Interviewer: This site mixes exposed tyrosines and small hydrophobic residues with lysine, arginine and aspartate, so a binder has to cover greasy surface without leaving charges buried and unpaired. The target is a HEPN domain-containing protein from Pseudomonadota, possibly a single domain of it: MENYREAAIRHLNDSERLLKINSVDNAGHLIGFAAECAIKYKIELNNSDNPKLHFPYILAAAKKRLTGRECKSLFSVLSSKEDVLKGWDINYRYYANGTMRSEDVSKWILQTKRIFAAAGIRNKK

The starting binder is a 126-residue nanobody: QVQLQESGGGLVQAGGSLRLSCAASGRTSSLSIMGWYRQAPGKEREFVATIVGGEYTFYADSVKGRFTISRDNAKNTVYLQMNSLKPEDTAVYYCAANEEQPGYHSLYRGLGSFYWGQGTQVTVSS

In silico complex, binder last:
């Protein structure tokens, strides 16, 4: 059974650990799932069916599902002028070593932390 | 098998508007995304816009705020409303469709298992 909150926290923490030891490709891969899981957690709290989508497509689905006052913070983060996790690609899991840049991964981690905050996820555990 | 037919191209003055249409036929119930790419003479094909699941639209930075993609789900037809046209928009515009949702890089480069239309010429005079 899915637990999006726990999965989001695990993926964020592991992404940061991997980046710290210069495992940039897997750090970048996991951070996309951390953000996806955080979004899906809030959609579930909003009593909506979760889409089977990854970035970038999850953004459109989330905006349609994250309606009402309780979702305003996350909706705003996802509607920013610069798309969160721009450039993240599900196919990174098949790409050659050294494909990801640590600058991009660091940026995605910061964006994911904003998503966590807007979704009501405390990154302590 | 899916076939795509574009229409609506033509010659227009800079600042003008055109609306492109793309009708999908065949096994259209399997399509996940539809979109538009363009290719100017001597340049690589580039992403213009896509619509996925009727829910989210993506635009290339060069067309944001000027172009609008939309879909008539009942007719499996996708439209590209092009406003404030510039000479730099001159290209052959191709409708594209995919049964799956490609990753970011494949989407932006038009790589993978896309169905393609024949193309429609858009020419923007200065």
């Amino acid at each position: 059974m899915e637990n999006y909150r726990e999965a989001a926290i695990r993926h964020l923490n592991d992404s940061e650990r991997l980046l710290k030891i210069n495992s940039v490709d897997n750090a970048g891969h996991l951070i996309g799932f951390a953000a996806e899981c955080a979004i899906k957690y809030k959609i579930e709290l909003n009593n909506s069916d979760n889409p089977k989508l990854h970035f970038p497509y999850i953004l459109a689905a989330a905006k349609k599902r994250l309606t009402g006052r309780e979702c305003k913070s996350l909706f705003s983060v996802l509607s920013s002028k610069e798309d969160v996790l721009k450039g993240w690609d599900i196919n990174y899991r098949y790409y050659a070593n050294g494909t990801m840049r640590s600058e991009d991964v660091s940026k995605w981690i910061l964006q994911t932390k904003r998503i966590f905050a807007a979704a009501g996820i405390r990154n302590k555990k | 098998q899916v076939q795509l037919q574009e229409s609506g191209g033509g010659l227009v003055q800079a600042g003008g508007s055109l609306r492109l249409s793309c009708a999908a036929s065949g096994r259209t119930s399997s399509l996940s995304i539809m979109g538009w790419y363009r290719q100017a003479p001597g340049k690589e094909r580039e992403f213009v816009a896509t619509i996925v699941g009727g829910e989210y639209t993506f635009y290339a930075d060069s067309v944001k705020g000027r172009f609008t993609i939309s879909r008539d789900n009942a007719k499996n037809t996708v439209y590209l409303q092009m406003n404030s046209l510039k000479p730099e928009d001159t290209a052959v515009y191709y409708c594209a469709a995919n049964e799956e949702q490609p990753g970011y890089h494949s989407l932006y480069r038009g790589l993978g298992s896309f169905y393609w239309g024949q193309g429609t010429q858009v020419t923007v005079s200065s």

How do they meet?

Designer: Every structure and outcome here is a computed prediction, and none is an experimental measurement. Numbering is sequential along each chain, not an antibody scheme. Binder V52, F58, Q101, P102 and L107 gather around target Y57, on a helix, while binder Y104 and H105 hydrogen-bond to target D89, on a loop. Binder Y56 rests against target A60, and framework D61 forms a salt bridge with target K86.

Interviewer: What happens with E55->D + L107->P?

Designer: It gives a predicted loss. In the parent, E55 in CDR2 grazes target K64, and L107 in CDR3 lies against target Y57. The new design has no reliable placement. Proline may distort CDR3, but the two changes can't be separated.

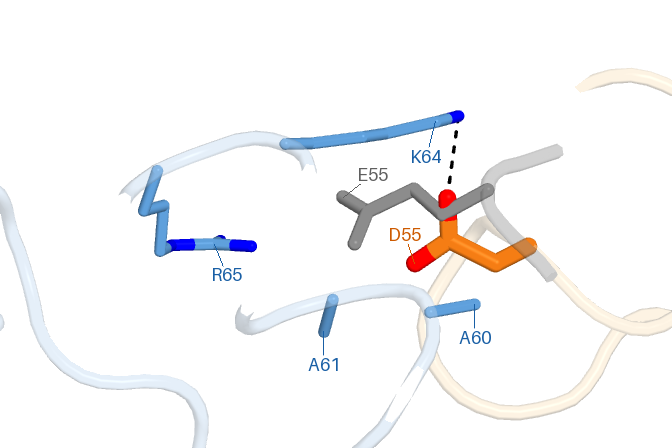
E55->D near target K64 and R65, with the old side chain gray, the new one orange and target residues blue. Only one of the repeated predictions is pictured each time, with dashes for its possible hydrogen bonds; the text goes by what most predictions agree on, which may be fewer bonds.

Interviewer: And L31->I + Q101->L + H105->G?

Designer: This is predicted to bind much more weakly, with no dependable pose. L31 in CDR1 has no steady contact, Q101 meets target Y57, and H105 touches target D89 and Y92. Glycine removes a hydrogen-bonding ring, which makes it a plausible culprit.

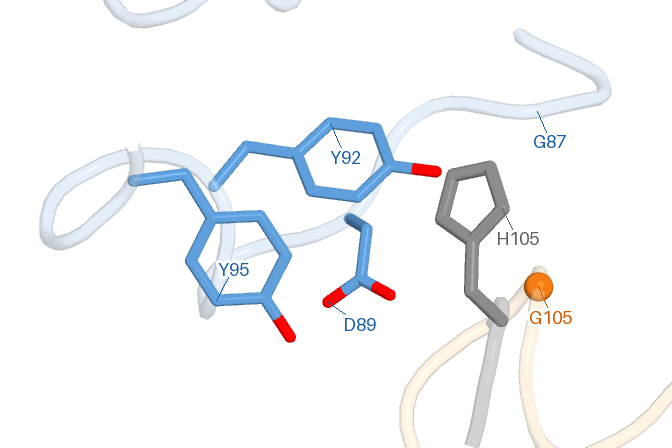
H105->G beside target G87, D89 and Y92.

Interviewer: What about Q101->Y + P102->W?

Designer: The modelled interaction gets far weaker. Both original residues meet target Y57, P102 through a backbone hydrogen bond. Two large aromatics may not fit there, though no trustworthy complex emerges to show it.

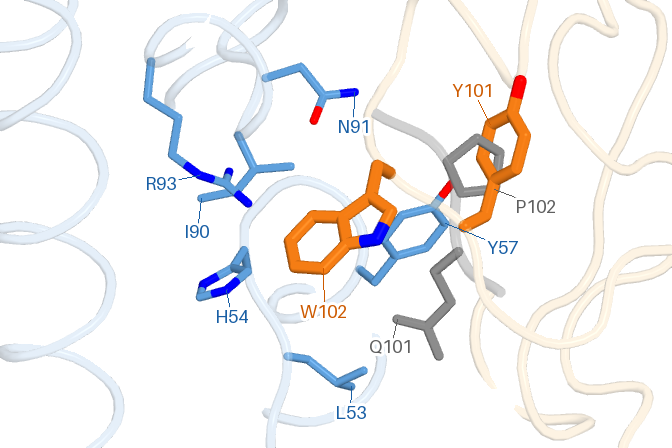
Q101->Y + P102->W laid onto the parent's pose, near target L53, Y57 and I90.

Interviewer: How does G103->R + H105->V + L107->A fare?

Designer: It brings a large predicted loss and no settled pose. G103 skims target D89, I90 and N91, where arginine would need much more room. Valine can't reproduce histidine's side-chain hydrogen bond to target D89, and alanine offers target Y57 less surface than leucine. Any of these could contribute.

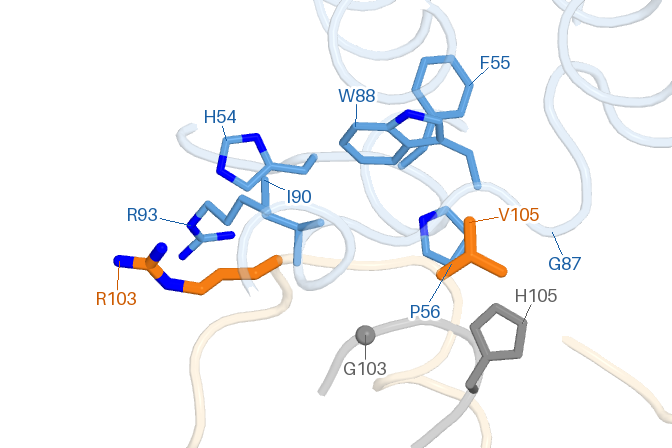
G103->R + H105->V laid onto the parent's pose, near target P56, G87, W88 and I90.

Interviewer: And G103->W alone?

Designer: That is predicted to weaken binding greatly, leaving the placement uncertain. Glycine only brushes the target here, so I infer that its value lies in its small size or the backbone angles it permits.

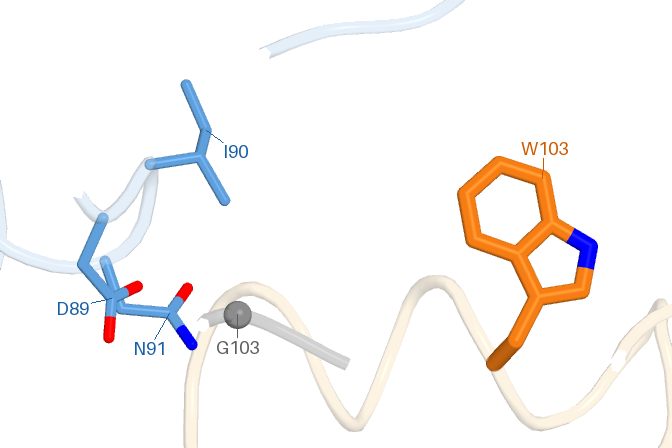
G103->W laid onto the parent's pose, beside target D89, I90 and N91.

Interviewer: What does E55->S + G103->A + L107->M do?

Designer: The predicted loss is again large, without a credible pose. The design removes a charge near target K64 and puts a more flexible chain where leucine meets target Y57. Even a methyl at binder position 103 may be too much, but that change isn't isolated.

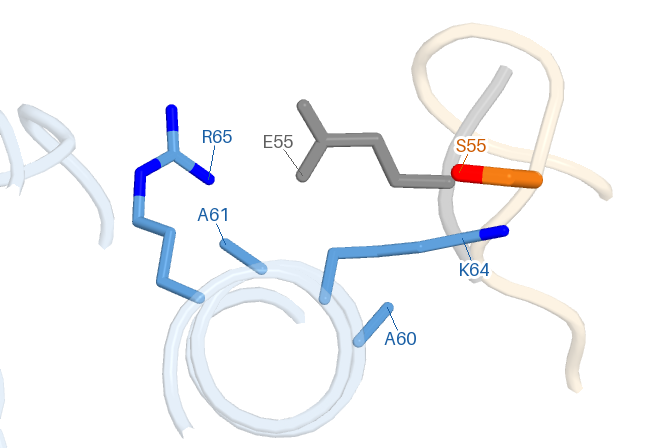
E55->S laid onto the parent's pose, near target K64 and R65.

Interviewer: How about Y56->K, in CDR2?

Designer: It is predicted to bind far more weakly. Tyrosine covers target A60, whereas the lysine design can't be placed reliably. Target K64 and R65 lie along that helix, so charge repulsion is a reasonable guess.

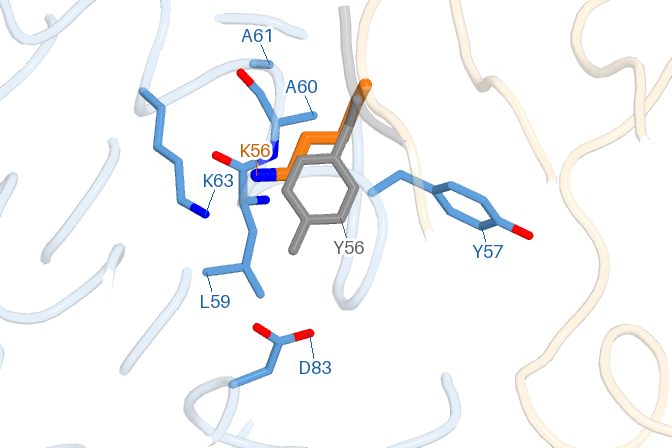
Y56->K laid onto the parent's pose, near target A60, A61 and K63.

Interviewer: And P102->I + G103->S?

Designer: The modelled interaction weakens, and its geometry is unresolved. The original pair sits between target Y57 and D89. Rigid proline followed by flexible glycine often makes a turn, which these replacements may disfavor.

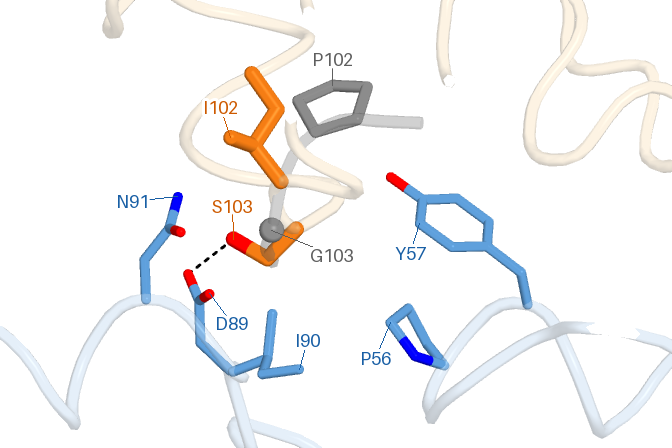
P102->I + G103->S near target Y57, D89 and N91.

Interviewer: What comes of F58->V + H105->L?

Designer: A predicted loss, with no clear binding arrangement. F58 in CDR2 covers target P56 and Y57, and valine has less reach. Leucine keeps bulk at binder position 105, but its side chain can't hydrogen-bond to target D89.

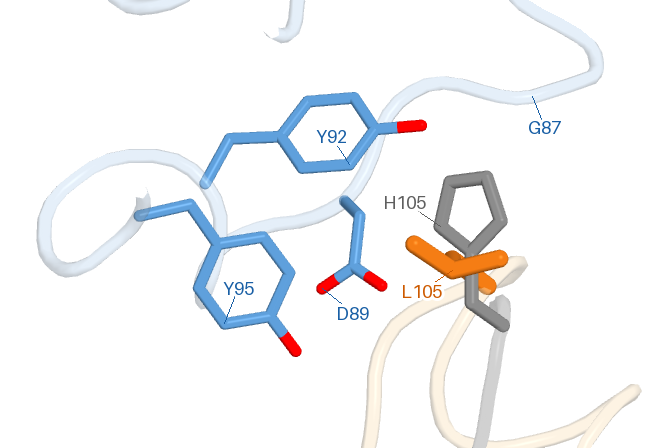
H105->L beside target G87, D89 and Y92.

Interviewer: What about P102->A by itself?

Designer: It is predicted to weaken binding sharply, and no convincing pose remains. The parent's hydrogen bond to target Y57 uses backbone, which alanine also has, so proline probably matters by holding that backbone in shape.

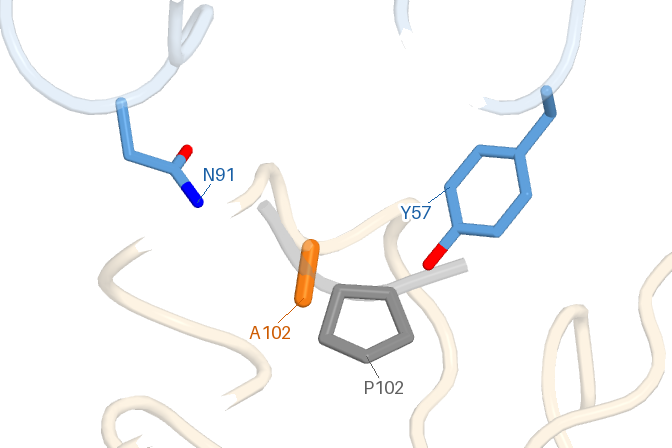
P102->A near target Y57 and N91.

Interviewer: And L31->I + Q101->E?

Designer: Predicted binding is about the same, so the parent stays. Binder position 31 still has no steady contact. Glutamate, similar in shape to glutamine, keeps the contact with target Y57 and adds target L53 without evident benefit.

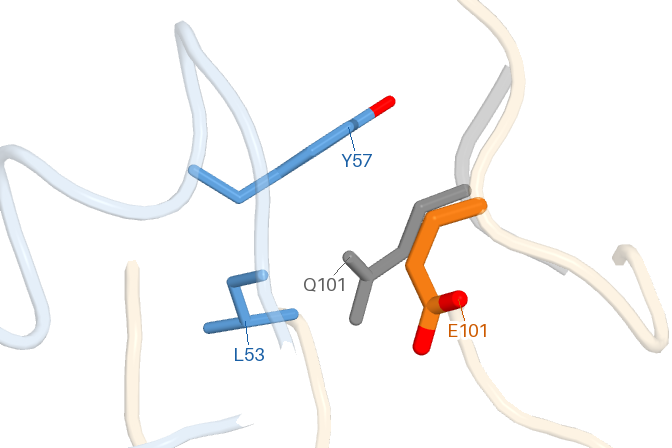
Q101->E beside target L53 and Y57.

Interviewer: How does E55->Y + Y56->V + Y104->F compare?

Designer: It comes out roughly level in the prediction and isn't kept. The pose shifts: binder Y104 lies against target G87 and D89, but F104 meets target P56 and Y57, while binder Y55 and V56 only graze the surface. Binder D61 loses its salt bridge and H105 its backbone bond to target D89. New contacts, including a salt bridge from binder E100 to target R93, may compensate.

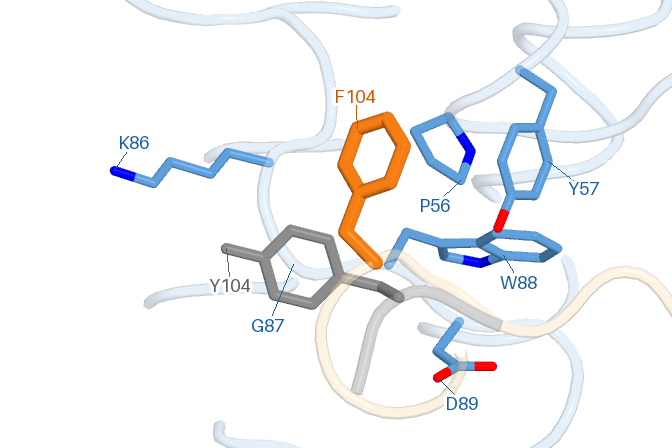
Y104->F among target P56, Y57, G87 and D89.

Interviewer: What does Q101->L do alone?

Designer: It gives a predicted gain and becomes the parent. Both side chains lie against target Y57, but leucine probably suits the ring better, covering it without taking a polar amide out of water. Since L31->I also looks tolerated, H105->G is the likely cause of the earlier loss in the design containing all three.

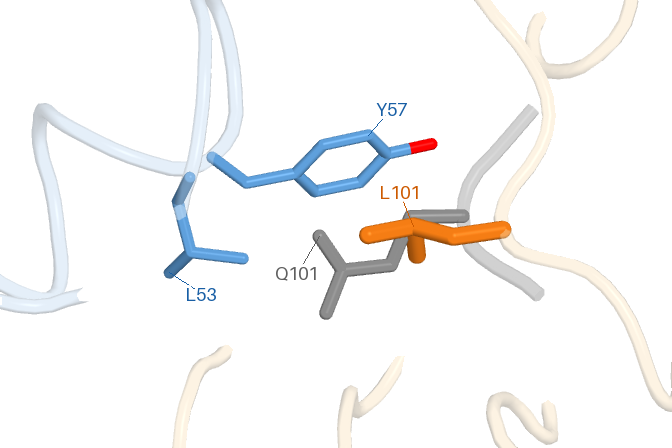
Q101->L beside target L53 and Y57.

Interviewer: From there, what about F58->K + L101->H?

Designer: That is predicted to bind more weakly. In this parent, F58 covers target P56, Y57 and A60, but lysine makes no lasting contact. In a shifted pose, H101 touches target L53, H54 and Y57 and hydrogen-bonds to the H54 backbone. Binder Y56 leaves target A60 and A61, and the additions apparently don't repay the lost packing.

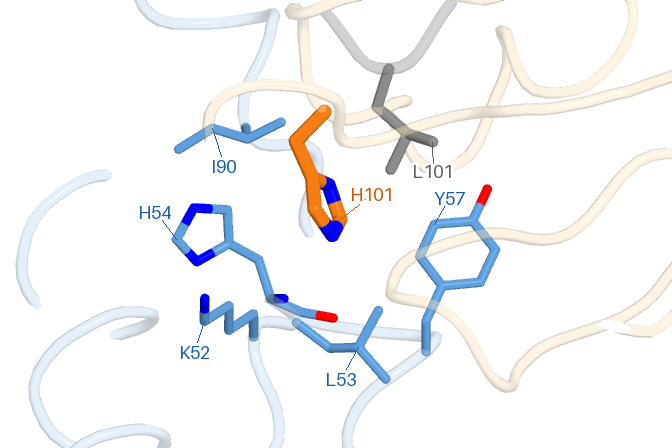
L101->H near target L53, H54 and Y57, with the old binder laid onto the new pose.

Interviewer: And Y56->E + F58->W?

Designer: The modelled interaction gets stronger, and both changes carry forward. In the parent, Y56 touches target L53, A60, A61 and K64 and hydrogen-bonds to R65. Glutamate retains L53 and A61 and forms salt bridges with K64 and R65. Tryptophan keeps target P56 and trades Y57 and A60 for L59 and D83. Charge pairing and a broader ring could each help, although binder D61 now sits near target D83, a like charge.

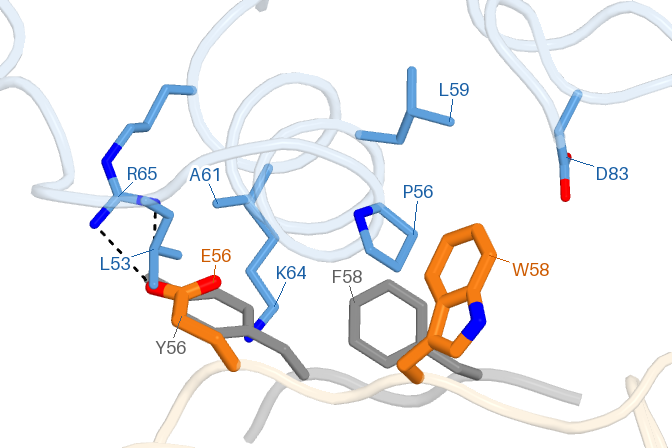
Y56->E + F58->W among target P56, L59, K64, R65 and D83.

Interviewer: What about F114->Y, in CDR3?

Designer: It is predicted to weaken binding. Neither ring steadily touches the target, so the contacts don't explain the result.

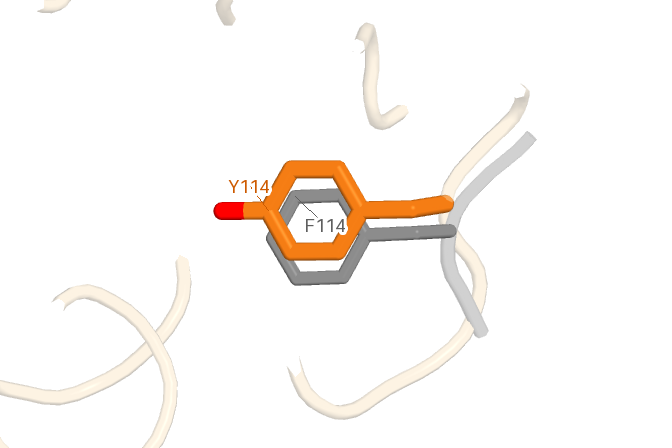
F114->Y, with no target residue close enough to draw.

Interviewer: How does I33->V + N98->H + L111->T fare?

Designer: It is predicted to bind more tightly and becomes the parent. I33 in CDR1 touches target Y57 and valine doesn't, while CDR3 positions 98 and 111 have no steady contact before or after. Binder W58 gains target Y57 and A60, as binder V52 loses Y57 and binder E56 loses target A61. The loops may settle differently, but no single change can take the credit.

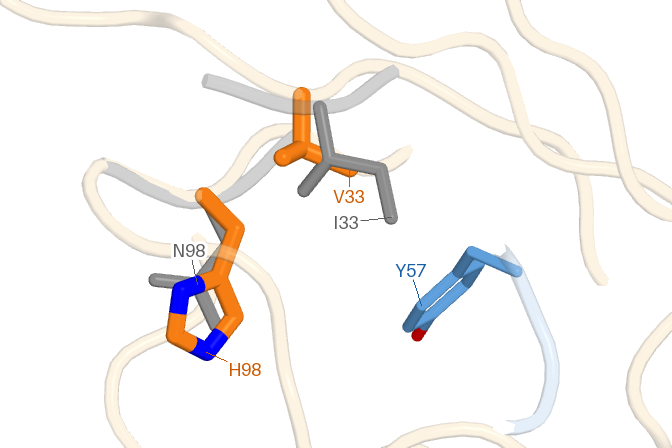
I33->V + N98->H with target Y57.

Interviewer: And W58->P + L101->F?

Designer: The predicted loss is large, and the binder has no reliable position. W58 spans target P56, Y57, L59, A60 and D83, a surface proline can't cover. Phenylalanine may also crowd target Y57 where leucine fits.

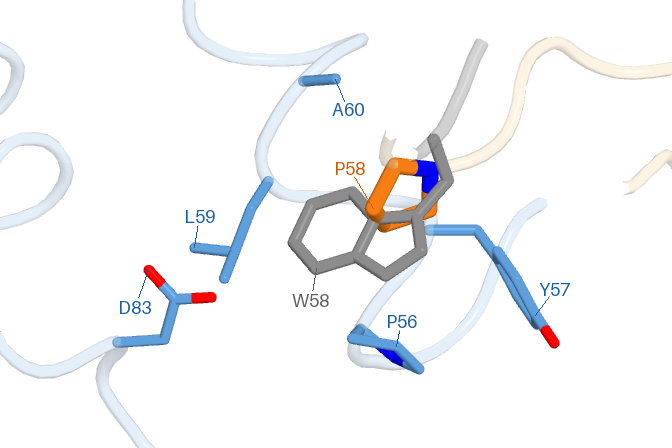
W58->P near target P56, Y57, L59, A60 and D83.

Interviewer: Which design comes out best overall?

Designer: The one carrying I33->V + Y56->E + F58->W + N98->H + Q101->L + L111->T, which is predicted to bind far more tightly than the start: QVQLQESGGGLVQAGGSLRLSCAASGRTSSLSVMGWYRQAPGKEREFVATIVGGEETWYADSVKGRFTISRDNAKNTVYLQMNSLKPEDTAVYYCAAHEELPGYHSLYRGTGSFYWGQGTQVTVSS

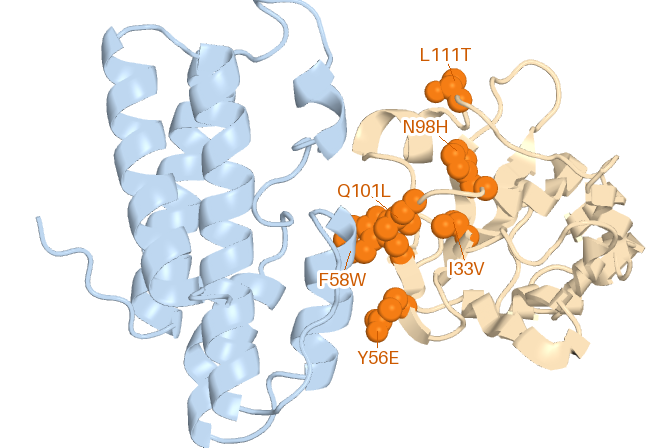
The whole final complex, with the target pale blue, the binder pale orange and side chains that differ from the start as orange spheres.

Interviewer: So what does this target want from a binder?

Designer: The predictions favor hydrophobic cover around target P56 and Y57, supplied by binder W58, L101 and L107. Beside that, they favor an acidic side chain at binder position 56, facing target K64 and R65, though its benefit appears only together with W58. In CDR3, they favor keeping P102 and G103, probably for loop shape, so that Y104 and H105 can hydrogen-bond to target D89, with H105 also bonding to target Y92.

They argue against lysine at binder position 56, replacing P102 and adding bulk at 103. Less directly, from combined changes, they argue against losing the aromatic ring at 58 or the histidine at 105. Even positions without a steady contact, such as binder F114, can affect predicted binding.